An exposed β-strand poses a particular chemical problem for a binder. Its backbone amides and carbonyls must trade water for well-aligned hydrogen bonds, while the surrounding side chains, some charged and some nonpolar, each need a compatible neighbor. The site considered here, on an acyl-CoA thioesterase from the FCB group of bacteria, combined such a strand with a helix and nearby loops.

Target sequence: MRQGESRFRVRYVESDQMGVVHHSNYIIWFEQGRTDYMREIGVDYADVEREGIFLPVAELHIRYGAPARYGDEVRVLTRVERVQSRAVTFAYEVFRADSDELLASGYTRLVAMDASGVARRLPDSIIARFADVAHAPAS

Starting 75-residue minibinder: HLTGYEVYLRRWDTEVEVRGSHPGVIEALIRHDLDTGIAKLRLDFPDDTVILATVDPPGRLRIRQVRAEDVTPDD

A model of the two together, with the target as the first chain:
Amino acid sequence: MRQGESRFRVRYVESDQMGVVHHSNYIIWFEQGRTDYMREIGVDYADVEREGIFLPVAELHIRYGAPARYGDEVRVLTRVERVQSRAVTFAYEVFRADSDELLASGYTRLVAMDASGVARRLPDSIIARFADVAHAPAS
Amino acid sequence: HLTGYEVYLRRWDTEVEVRGSHPGVIEALIRHDLDTGIAKLRLDFPDDTVILATVDPPGRLRIRQVRAEDVTPDD
């Protein structure tokens, strides 16, 4: 499975007085899409954290194309762009479900850390699962 | 005008807040240097306005408003 898909209905609380989704909510959709996708490929976020490994976001990029509005349904497509010894990069595309209009795109780079905040190597089993689905093949 | 931004970096206790009222942020980049603890935020707007914010480990926030052409590699 090279890509995950999550669907969300825009809620009133996510919108401003004009019905336009505030740009910060796209970040939440990235996170939810990533969590869904990780679970699908067998890397459950909660289980990883119970083993003392945390995946804070070290870098986040969003390019906004068009606004989502209250009442929209959006599709969030999530993929693993790249995996490294201590990091994994996810890429995202957010579409308005009815029209397939691209609303936003971007990426997050997550870095593996222990509870003390010290960077750690990802477990080999986790690296393997990400590598199996990574968008950029080994060369 | 730019008002009321809040940006949260998950799993860190660092909070970056950038206040602005411009509804049309077109691009955002957030970086957290895990060795130094410094967090950086870049927000791009349609009129080539760029907001640059830096938060260091004590929590000191510095905000600059610049033109996109004036952003340097260190930003």
């Amino acid at each position: 499975m090279r890509q995950g898909e999550s669907r969300f209905r825009v809620r009133y609380v996510e919108s401003d007085q004009m019905g336009v989704v505030h740009h910060s909510n796209y970040i939440i959709w990235f996170e939810q899409g990533r969590t869904d996708y990780m679970r699908e490929i067998g890397v459950d976020y909660a289980d990883v954290e119970r083993e003392g490994i945390f995946l804070p976001v070290a870098e986040l990029h969003i390019r906004y194309g068009a606004p989502a509005r209250y009442g929209d349904e959006v599709r969030v497509l999530t993929r693993v762009e790249r995996v490294q010894s201590r990091a994994v990069t996810f890429a995202y595309e957010v579409f308005r479900a009815d029209s397939d209009e691209l609303l936003a795109s971007g990426y997050t780079r997550l870095v593996a850390m222990d509870a003390s905040g010290v960077a750690r190597r990802l477990p080999d089993s986790i690296i393997a699962r990400f590598a199996d689905v990574a968008h950029a093949p080994a060369s | 005008h730019l008002t009321g931004y809040e940006v949260y970096l998950r799993r860190w206790d660092t909070e970056v807040e950038v206040r602005g009222s411009h509804p049309g942020v077109i691009e955002a980049l957030i970086r957290h240097d895990l060795d130094t603890g410094i967090a950086k935020l870049r927000l791009d707007f349609p009129d080539d306005t760029v907001i640059l914010a830096t938060v260091d480990p004590p929590g000191r926030l510095r905000i600059r408003q610049v033109r996109a052409e004036d952003v340097t590699p260190d930003d």

Every structure and binding outcome described here was computed, and none was measured. In the starting model, the binder's first strand paired with the target through backbone hydrogen bonds from Ile26, Ala28, Ile30 and His32 to target Tyr64, Ile62, Leu60 and Ala58, respectively. Each trial made substitutions in the parent, the best binder so far, and was compared with it.

## Trial 1: the first strand

E27A left predicted affinity essentially unchanged. Binder Glu27 had hydrogen-bonded to target His61 and formed a salt bridge with target Arg63, whereas alanine only grazed this stretch. Elsewhere, the binder gained a backbone hydrogen bond from Val18 to target Ser24. The salt bridge appeared dispensable in this setting, perhaps because pairing exposed charges barely repays the loss of their hydration. The parent was retained.

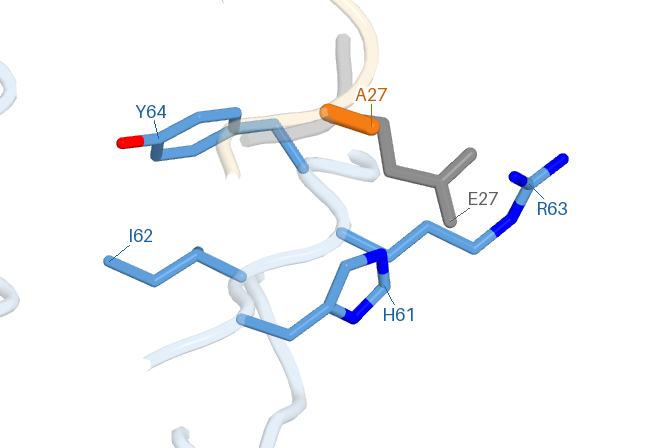
E27A beside target His61, Ile62, Arg63 and Tyr64, with the old side chain gray, the new one orange and target residues blue. The close-ups each come from a single predicted structure, whose polar contacts are dashed; the text follows the consensus of the predictions, so the two can differ.

## Trial 2: helix, loop and fourth strand

Together, G4P, Y8F, V25A and R60I were predicted to strengthen binding greatly. In the binder's loop, Ala25 kept valine's packing against target His23 and Tyr64 and added a backbone hydrogen bond to His23. The other three positions had no steady target contact before or after.

The pose shifted, however, bringing Tyr5, Leu9 and Trp12 of the binder's first helix against target Val57, Ile27 and His23, respectively. This added surface may explain the gain, though no single substitution could be credited. All four were carried forward.

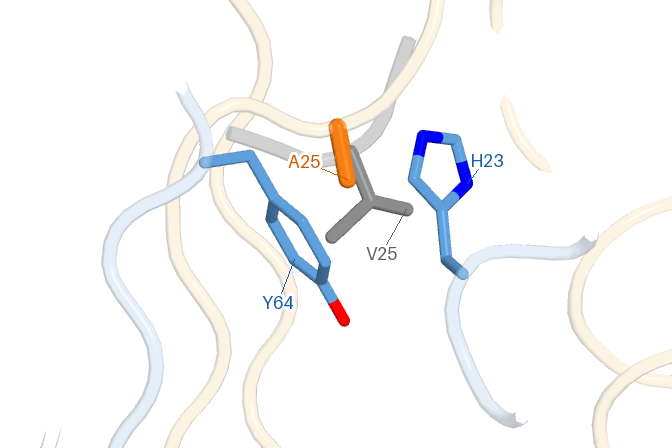
V25A beside target His23 and Tyr64.

## Trial 3: two acidic positions

Predicted affinity fell sharply with D13K and E27L. In the binder's helix, Asp13 had packed against target His22 and hydrogen-bonded to target Ser24. Lysine reversed its charge, while leucine removed the carboxylate facing target His61 and Arg63. The variant could not be placed reliably on the target, so its contacts were unknown, and it was discarded.

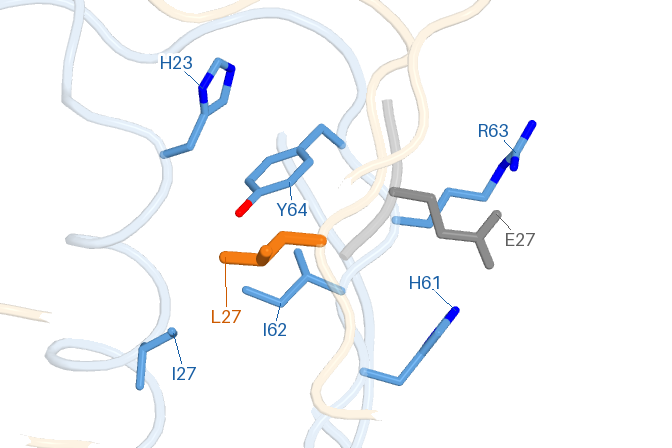
E27L laid onto the parent's pose, with target His23, Ile27 and His61 to Tyr64.

## Trial 4: helix, strand and flanking loops

The combination D13N, G24D, R31K and L34P was predicted to weaken binding severely. In the parent, Asp13 bonded to target Ser24, Gly24 brushed target His23, Arg31 lay against target Glu59, and Leu34 packed on target Pro56, Val111 and Met113. Proline could have restricted the loop and shortened its nonpolar reach, but no dependable pose emerged to separate the four effects. The parent stayed.

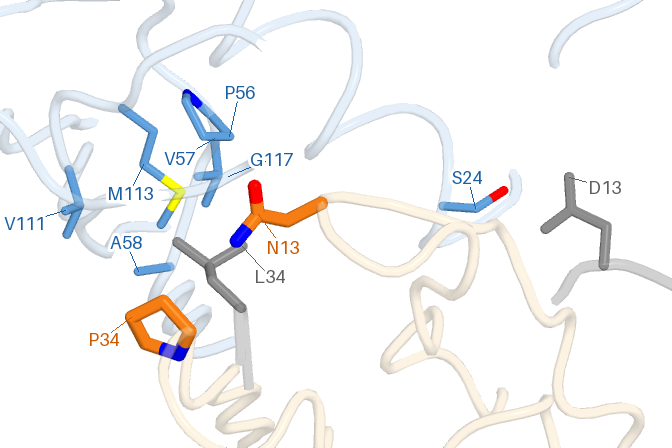
L34P and D13N with target Ser24, Pro56, Val57, Ala58, Val111, Met113 and Gly117.

## Trial 5: hydrophobic side chains

D13L, E27Y, A28W and H32L gave much lower predicted affinity. The first two removed the binder's carboxylates facing target Ser24 and Arg63, and the last replaced a histidine resting on target Ala58. Binder Ala28 had paired with target Ile62 and packed against Tyr64, where tryptophan may have been too bulky. The complex was too uncertain to confirm this, and none was kept.

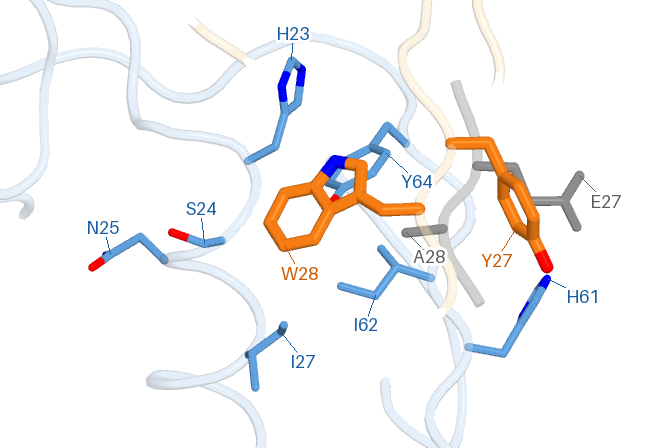
A28W and E27Y laid onto the parent's pose, with target His23, Ser24, Asn25, Ile27, His61, Ile62 and Tyr64.

## Trial 6: a loop glycine

G24D alone was predicted to weaken binding greatly. Binder Gly24 had made only glancing contact with target His23, and aspartate made no steady contact, so the contacts did not explain the loss. Glycine permits backbone angles that other residues resist, and the loop leading into the pairing strand may have needed them. This substitution could also have accounted for trial 4. Glycine was retained.

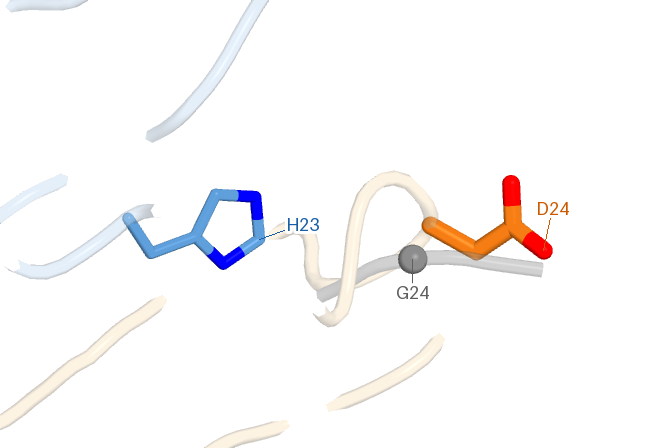
G24D near target His23.

## Trial 7: helix and strand together

With D13R, E17K, A28L and I30E, predicted affinity was far lower. Two charge reversals in the binder's helix replaced hydrogen-bond partners of target Ser24 and His23. On the binder's strand, leucine added bulk near target Tyr64, and glutamate put a charge where Ile30 had packed on target Leu60, a poor chemical match. No reliable pose was available to apportion the loss, and the parent stood.

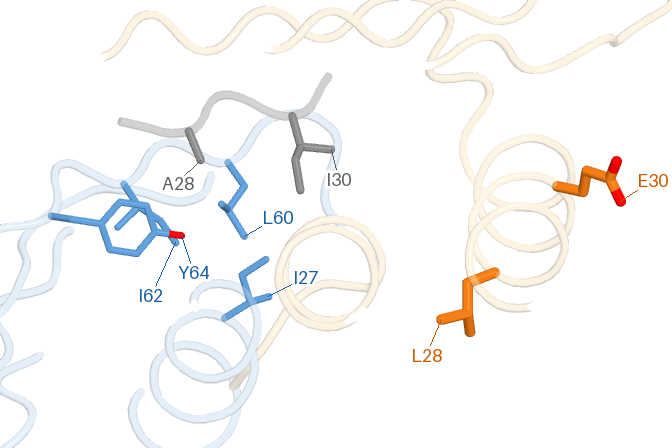
A28L and I30E laid onto the parent's pose, with target Ile27, Leu60, Ile62 and Tyr64.

## Trial 8: conservative substitutions

L9F, D13E, I26L and R31K were predicted to weaken binding markedly. Each preserved chemical class while altering size or shape, at binder positions that had met target Ile27, Ser24, Tyr64 and Glu59, respectively. The variant had no well-defined placement and was dropped. Similar chemistry was evidently no guarantee of a similar fit.

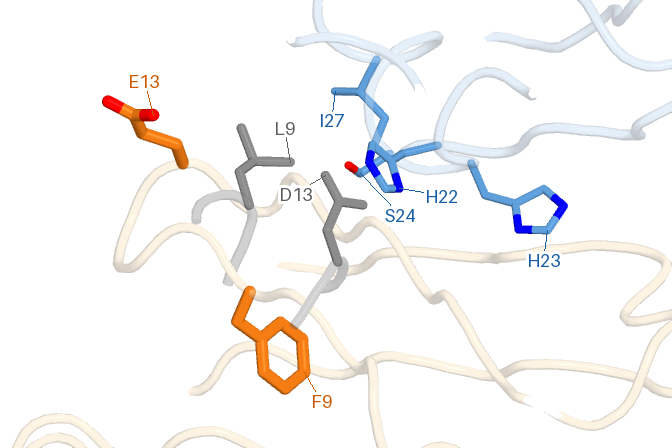
L9F and D13E laid onto the parent's pose, with target His22, His23, Ser24 and Ile27.

## Trial 9: the strand and its loops

Predicted affinity dropped steeply after G24A, L29E, I30Q and L34A. Besides replacing the loop glycine, these removed three large nonpolar binder side chains: Leu29 against target Glu59 and His61, Ile30 against target Leu60, and Leu34 against target Pro56, Val111 and Met113. Lost packing was a plausible cause, although the resulting pose was too doubtful to interpret. The parent was unchanged.

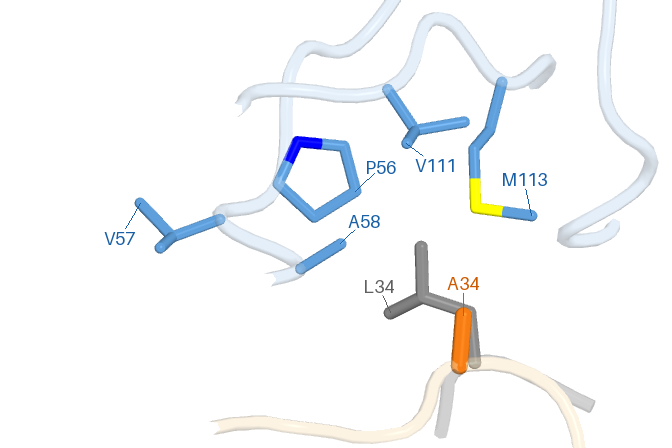
L34A laid onto the parent's pose, with target Pro56, Val57, Ala58, Val111 and Met113.

## Trial 10: a helix arginine

R19L was predicted to strengthen binding. Binder Arg19 had made no steady contact, whereas leucine packed against target His23, Ser24, Ile27 and Tyr64. A compact nonpolar side chain probably suited this patch because it could be buried without dehydrating a charge.

The pose shifted too. Binder Pro23 gained a backbone hydrogen bond to target His23, and binder His32 bonded to the backbone of target Val57, while the helix contacts gained in trial 2 were lost. This variant became the parent.

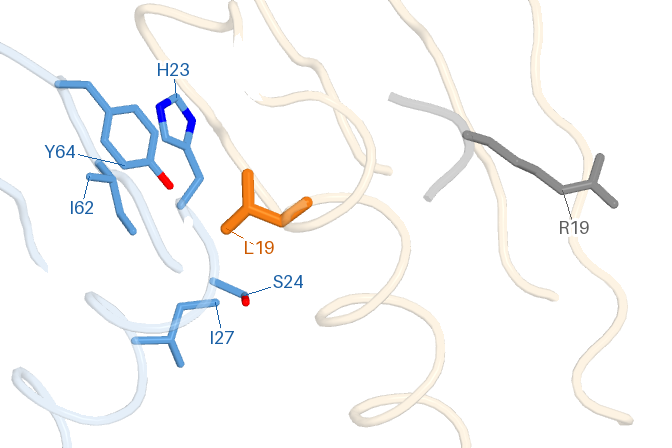
R19L, with the old binder laid onto the new pose, beside target His23, Ser24, Ile27, Ile62 and Tyr64.

## Trial 11: the start of the strand

The pair I26T and E27S lowered predicted affinity. Binder Thr26 preserved the backbone bond to target Tyr64, but Ser27 gave up glutamate's interactions with target His61 and Arg63. Binder Pro23 also lost its bond to target His23. Since alanine had been tolerated at position 27 in an earlier parent, the missing salt bridge could not simply be blamed. Neither substitution was kept.

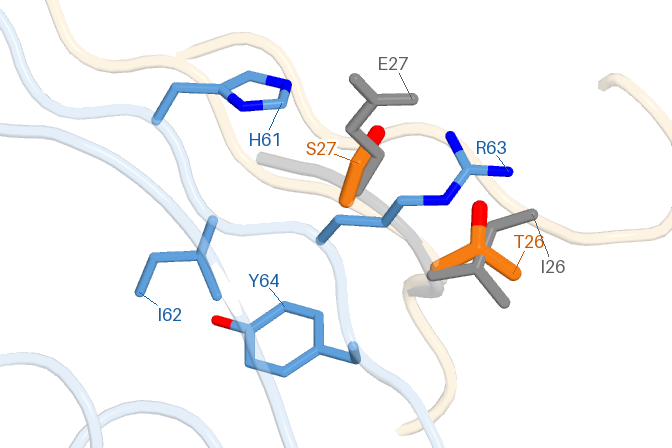
E27S and I26T beside target His61, Ile62, Arg63 and Tyr64.

## Trial 12: four scattered positions

P4G, S21Q, L29A and I60R were predicted to weaken binding substantially. Binder Pro4 had come to rest on target Ser116, a contact glycine lost. Ala29 scarcely reached the target strand, where leucine had covered Glu59 and His61. Binder positions 21 and 60 had no steady contact in either form. The pose moved, separating binder Leu19 from target Ser24 and binder Arg31 from target Glu59. The parent was retained.

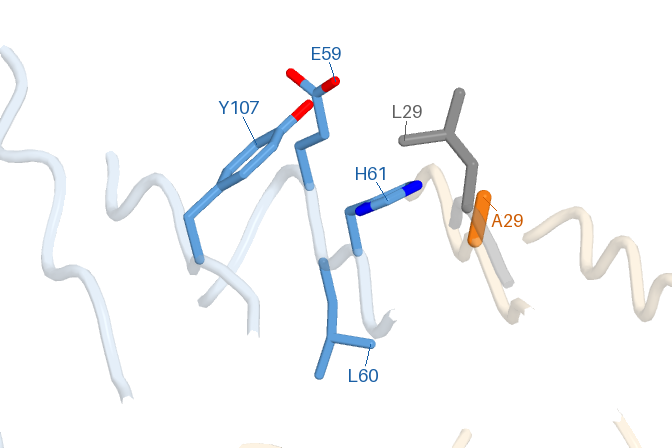
L29A beside target Glu59, Leu60, His61 and Tyr107.

## Trial 13: the middle of the strand

On its own, L29S gave much lower predicted affinity. Serine still touched target His61 but no longer reached Glu59. The binder shifted, gaining some helix contacts while losing the hydrogen bonds acquired in trial 10. Even polar side chains offer carbon surfaces for packing, and leucine probably steadied the strand by spanning these two. That reading also fitted the variants containing alanine or glutamate here. Leucine stayed.

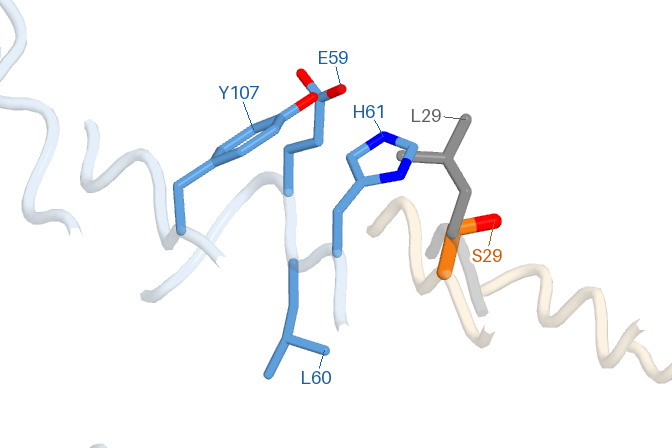
L29S beside target Glu59, Leu60, His61 and Tyr107.

## Trial 14: helix and strand end

Predicted affinity rose sharply with V18I and H32Y. Binder position 18 had no steady target contact in either form. Tyr32 kept the backbone pairing with target Ala58 but lost histidine's other contacts with Val57 and Ala58.

The gains lay along the binder's helix: Tyr5 formed a backbone hydrogen bond with target Ala115, Phe8 packed on target Met113, and Trp12 packed on target Ala58. The substitutions may have acted indirectly by seating these aromatic residues, though their separate contributions were unknown. Both were carried forward.

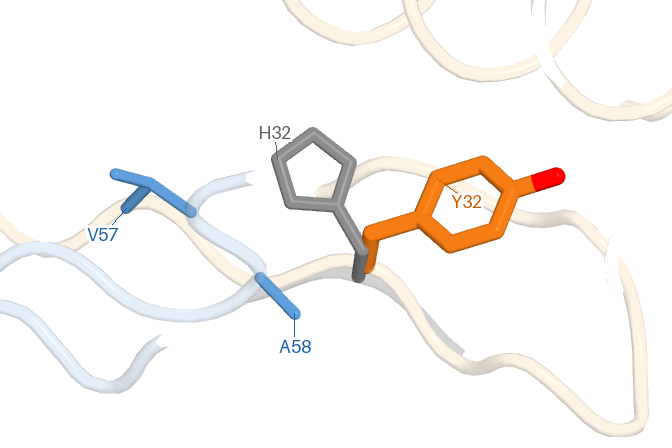
H32Y beside target Val57 and Ala58.

## Trial 15: glycines and charges

P4G, V16G, E27D and Y32R were predicted to weaken binding considerably. Binder Asp27 kept the hydrogen bond to target His61 and the salt bridge to Arg63, and binder Arg32 still paired with target Ala58. The glycines, however, lost the packing of Pro4 on target Ser116 and Val16 on target Ile27. In the shifted pose, binder Tyr5 left target Phe54, Pro56 and Met113. Glycine may have loosened the helix, but its effect was not isolated. The variant was discarded.

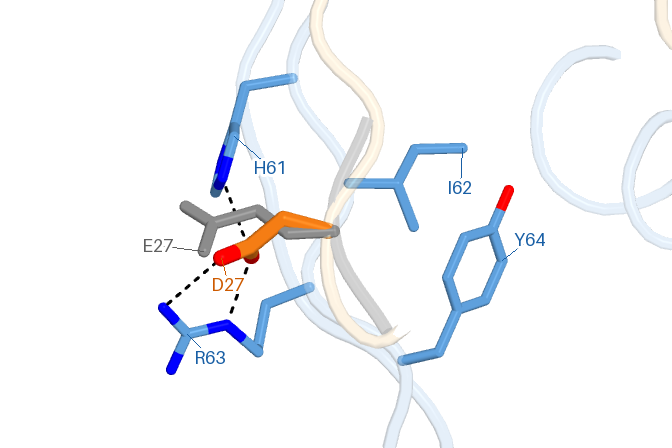
E27D beside target His61, Ile62, Arg63 and Tyr64.

## Trial 16: an aromatic ring on the strand

I30F resulted in far lower predicted affinity. Phenylalanine kept the backbone bond to target Leu60 but lost isoleucine's packing against it. The binder's helix gained contacts with target Val57 and Ile27, yet Pro4 left target Ser116, and Tyr5 left target Pro56 and Ala115. The ring probably fitted poorly where a branched aliphatic side chain had sat, disturbing the neighboring helix. Isoleucine was retained.

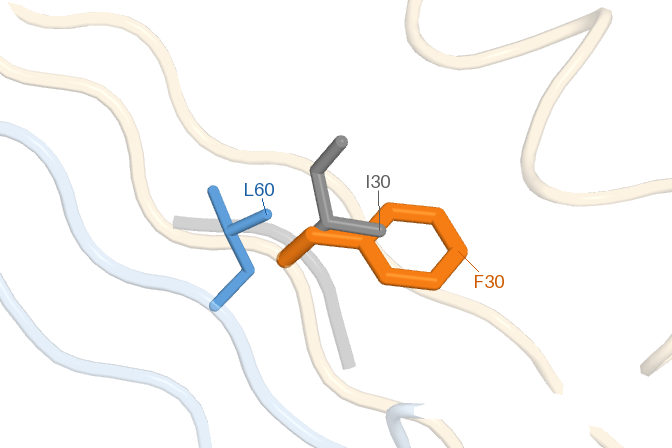
I30F beside target Leu60.

## The final design

The best design came from trial 14 and carried G4P, Y8F, V18I, R19L, V25A, H32Y and R60I. Its predicted affinity was far higher than that of the starting binder, and its interface was modelled with confidence.

Final sequence: HLTPYEVFLRRWDTEVEILGSHPGAIEALIRYDLDTGIAKLRLDFPDDTVILATVDPPGILRIRQVRAEDVTPDD

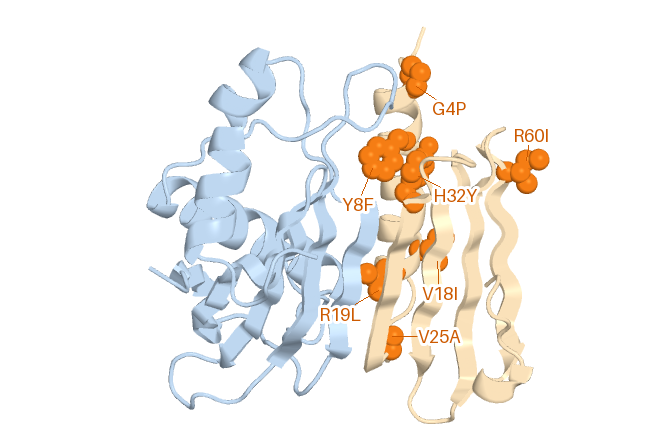
The final complex, with the target pale blue, the binder pale orange and side chains that differ from the start as orange spheres.

## What the target wants from a binder

The predictions favored a strand that paired through binder positions 26, 28, 30 and 32 with target Tyr64, Ile62, Leu60 and Ala58. Single substitutions supported leucine at 29 to span target Glu59 and His61, isoleucine at 30 to meet target Leu60, and glycine at 24 in the preceding loop. The salt bridge from binder Glu27 persisted, but was dispensable in the one trial that isolated it.

Beside the strand, the favored design presented a nonpolar, aromatic helix face. Binder Tyr5 and Phe8 covered target Pro56 and Met113, Trp12 lay along target Val57 to Leu60, and Val16 met target Ile27. Binder Pro4, Ala25 and Leu34 added contacts with target Ser116, His23 and Met113, respectively. Leucine was preferred to arginine at binder position 19, although it was not among the final model's steady contacts.

The predictions argued most directly against aspartate at binder position 24, serine at 29 and phenylalanine at 30. Bulk at 28, glycine in the helix and replacements of Asp13 or Leu34 also accompanied predicted losses, but only in combinations, leaving their individual costs uncertain.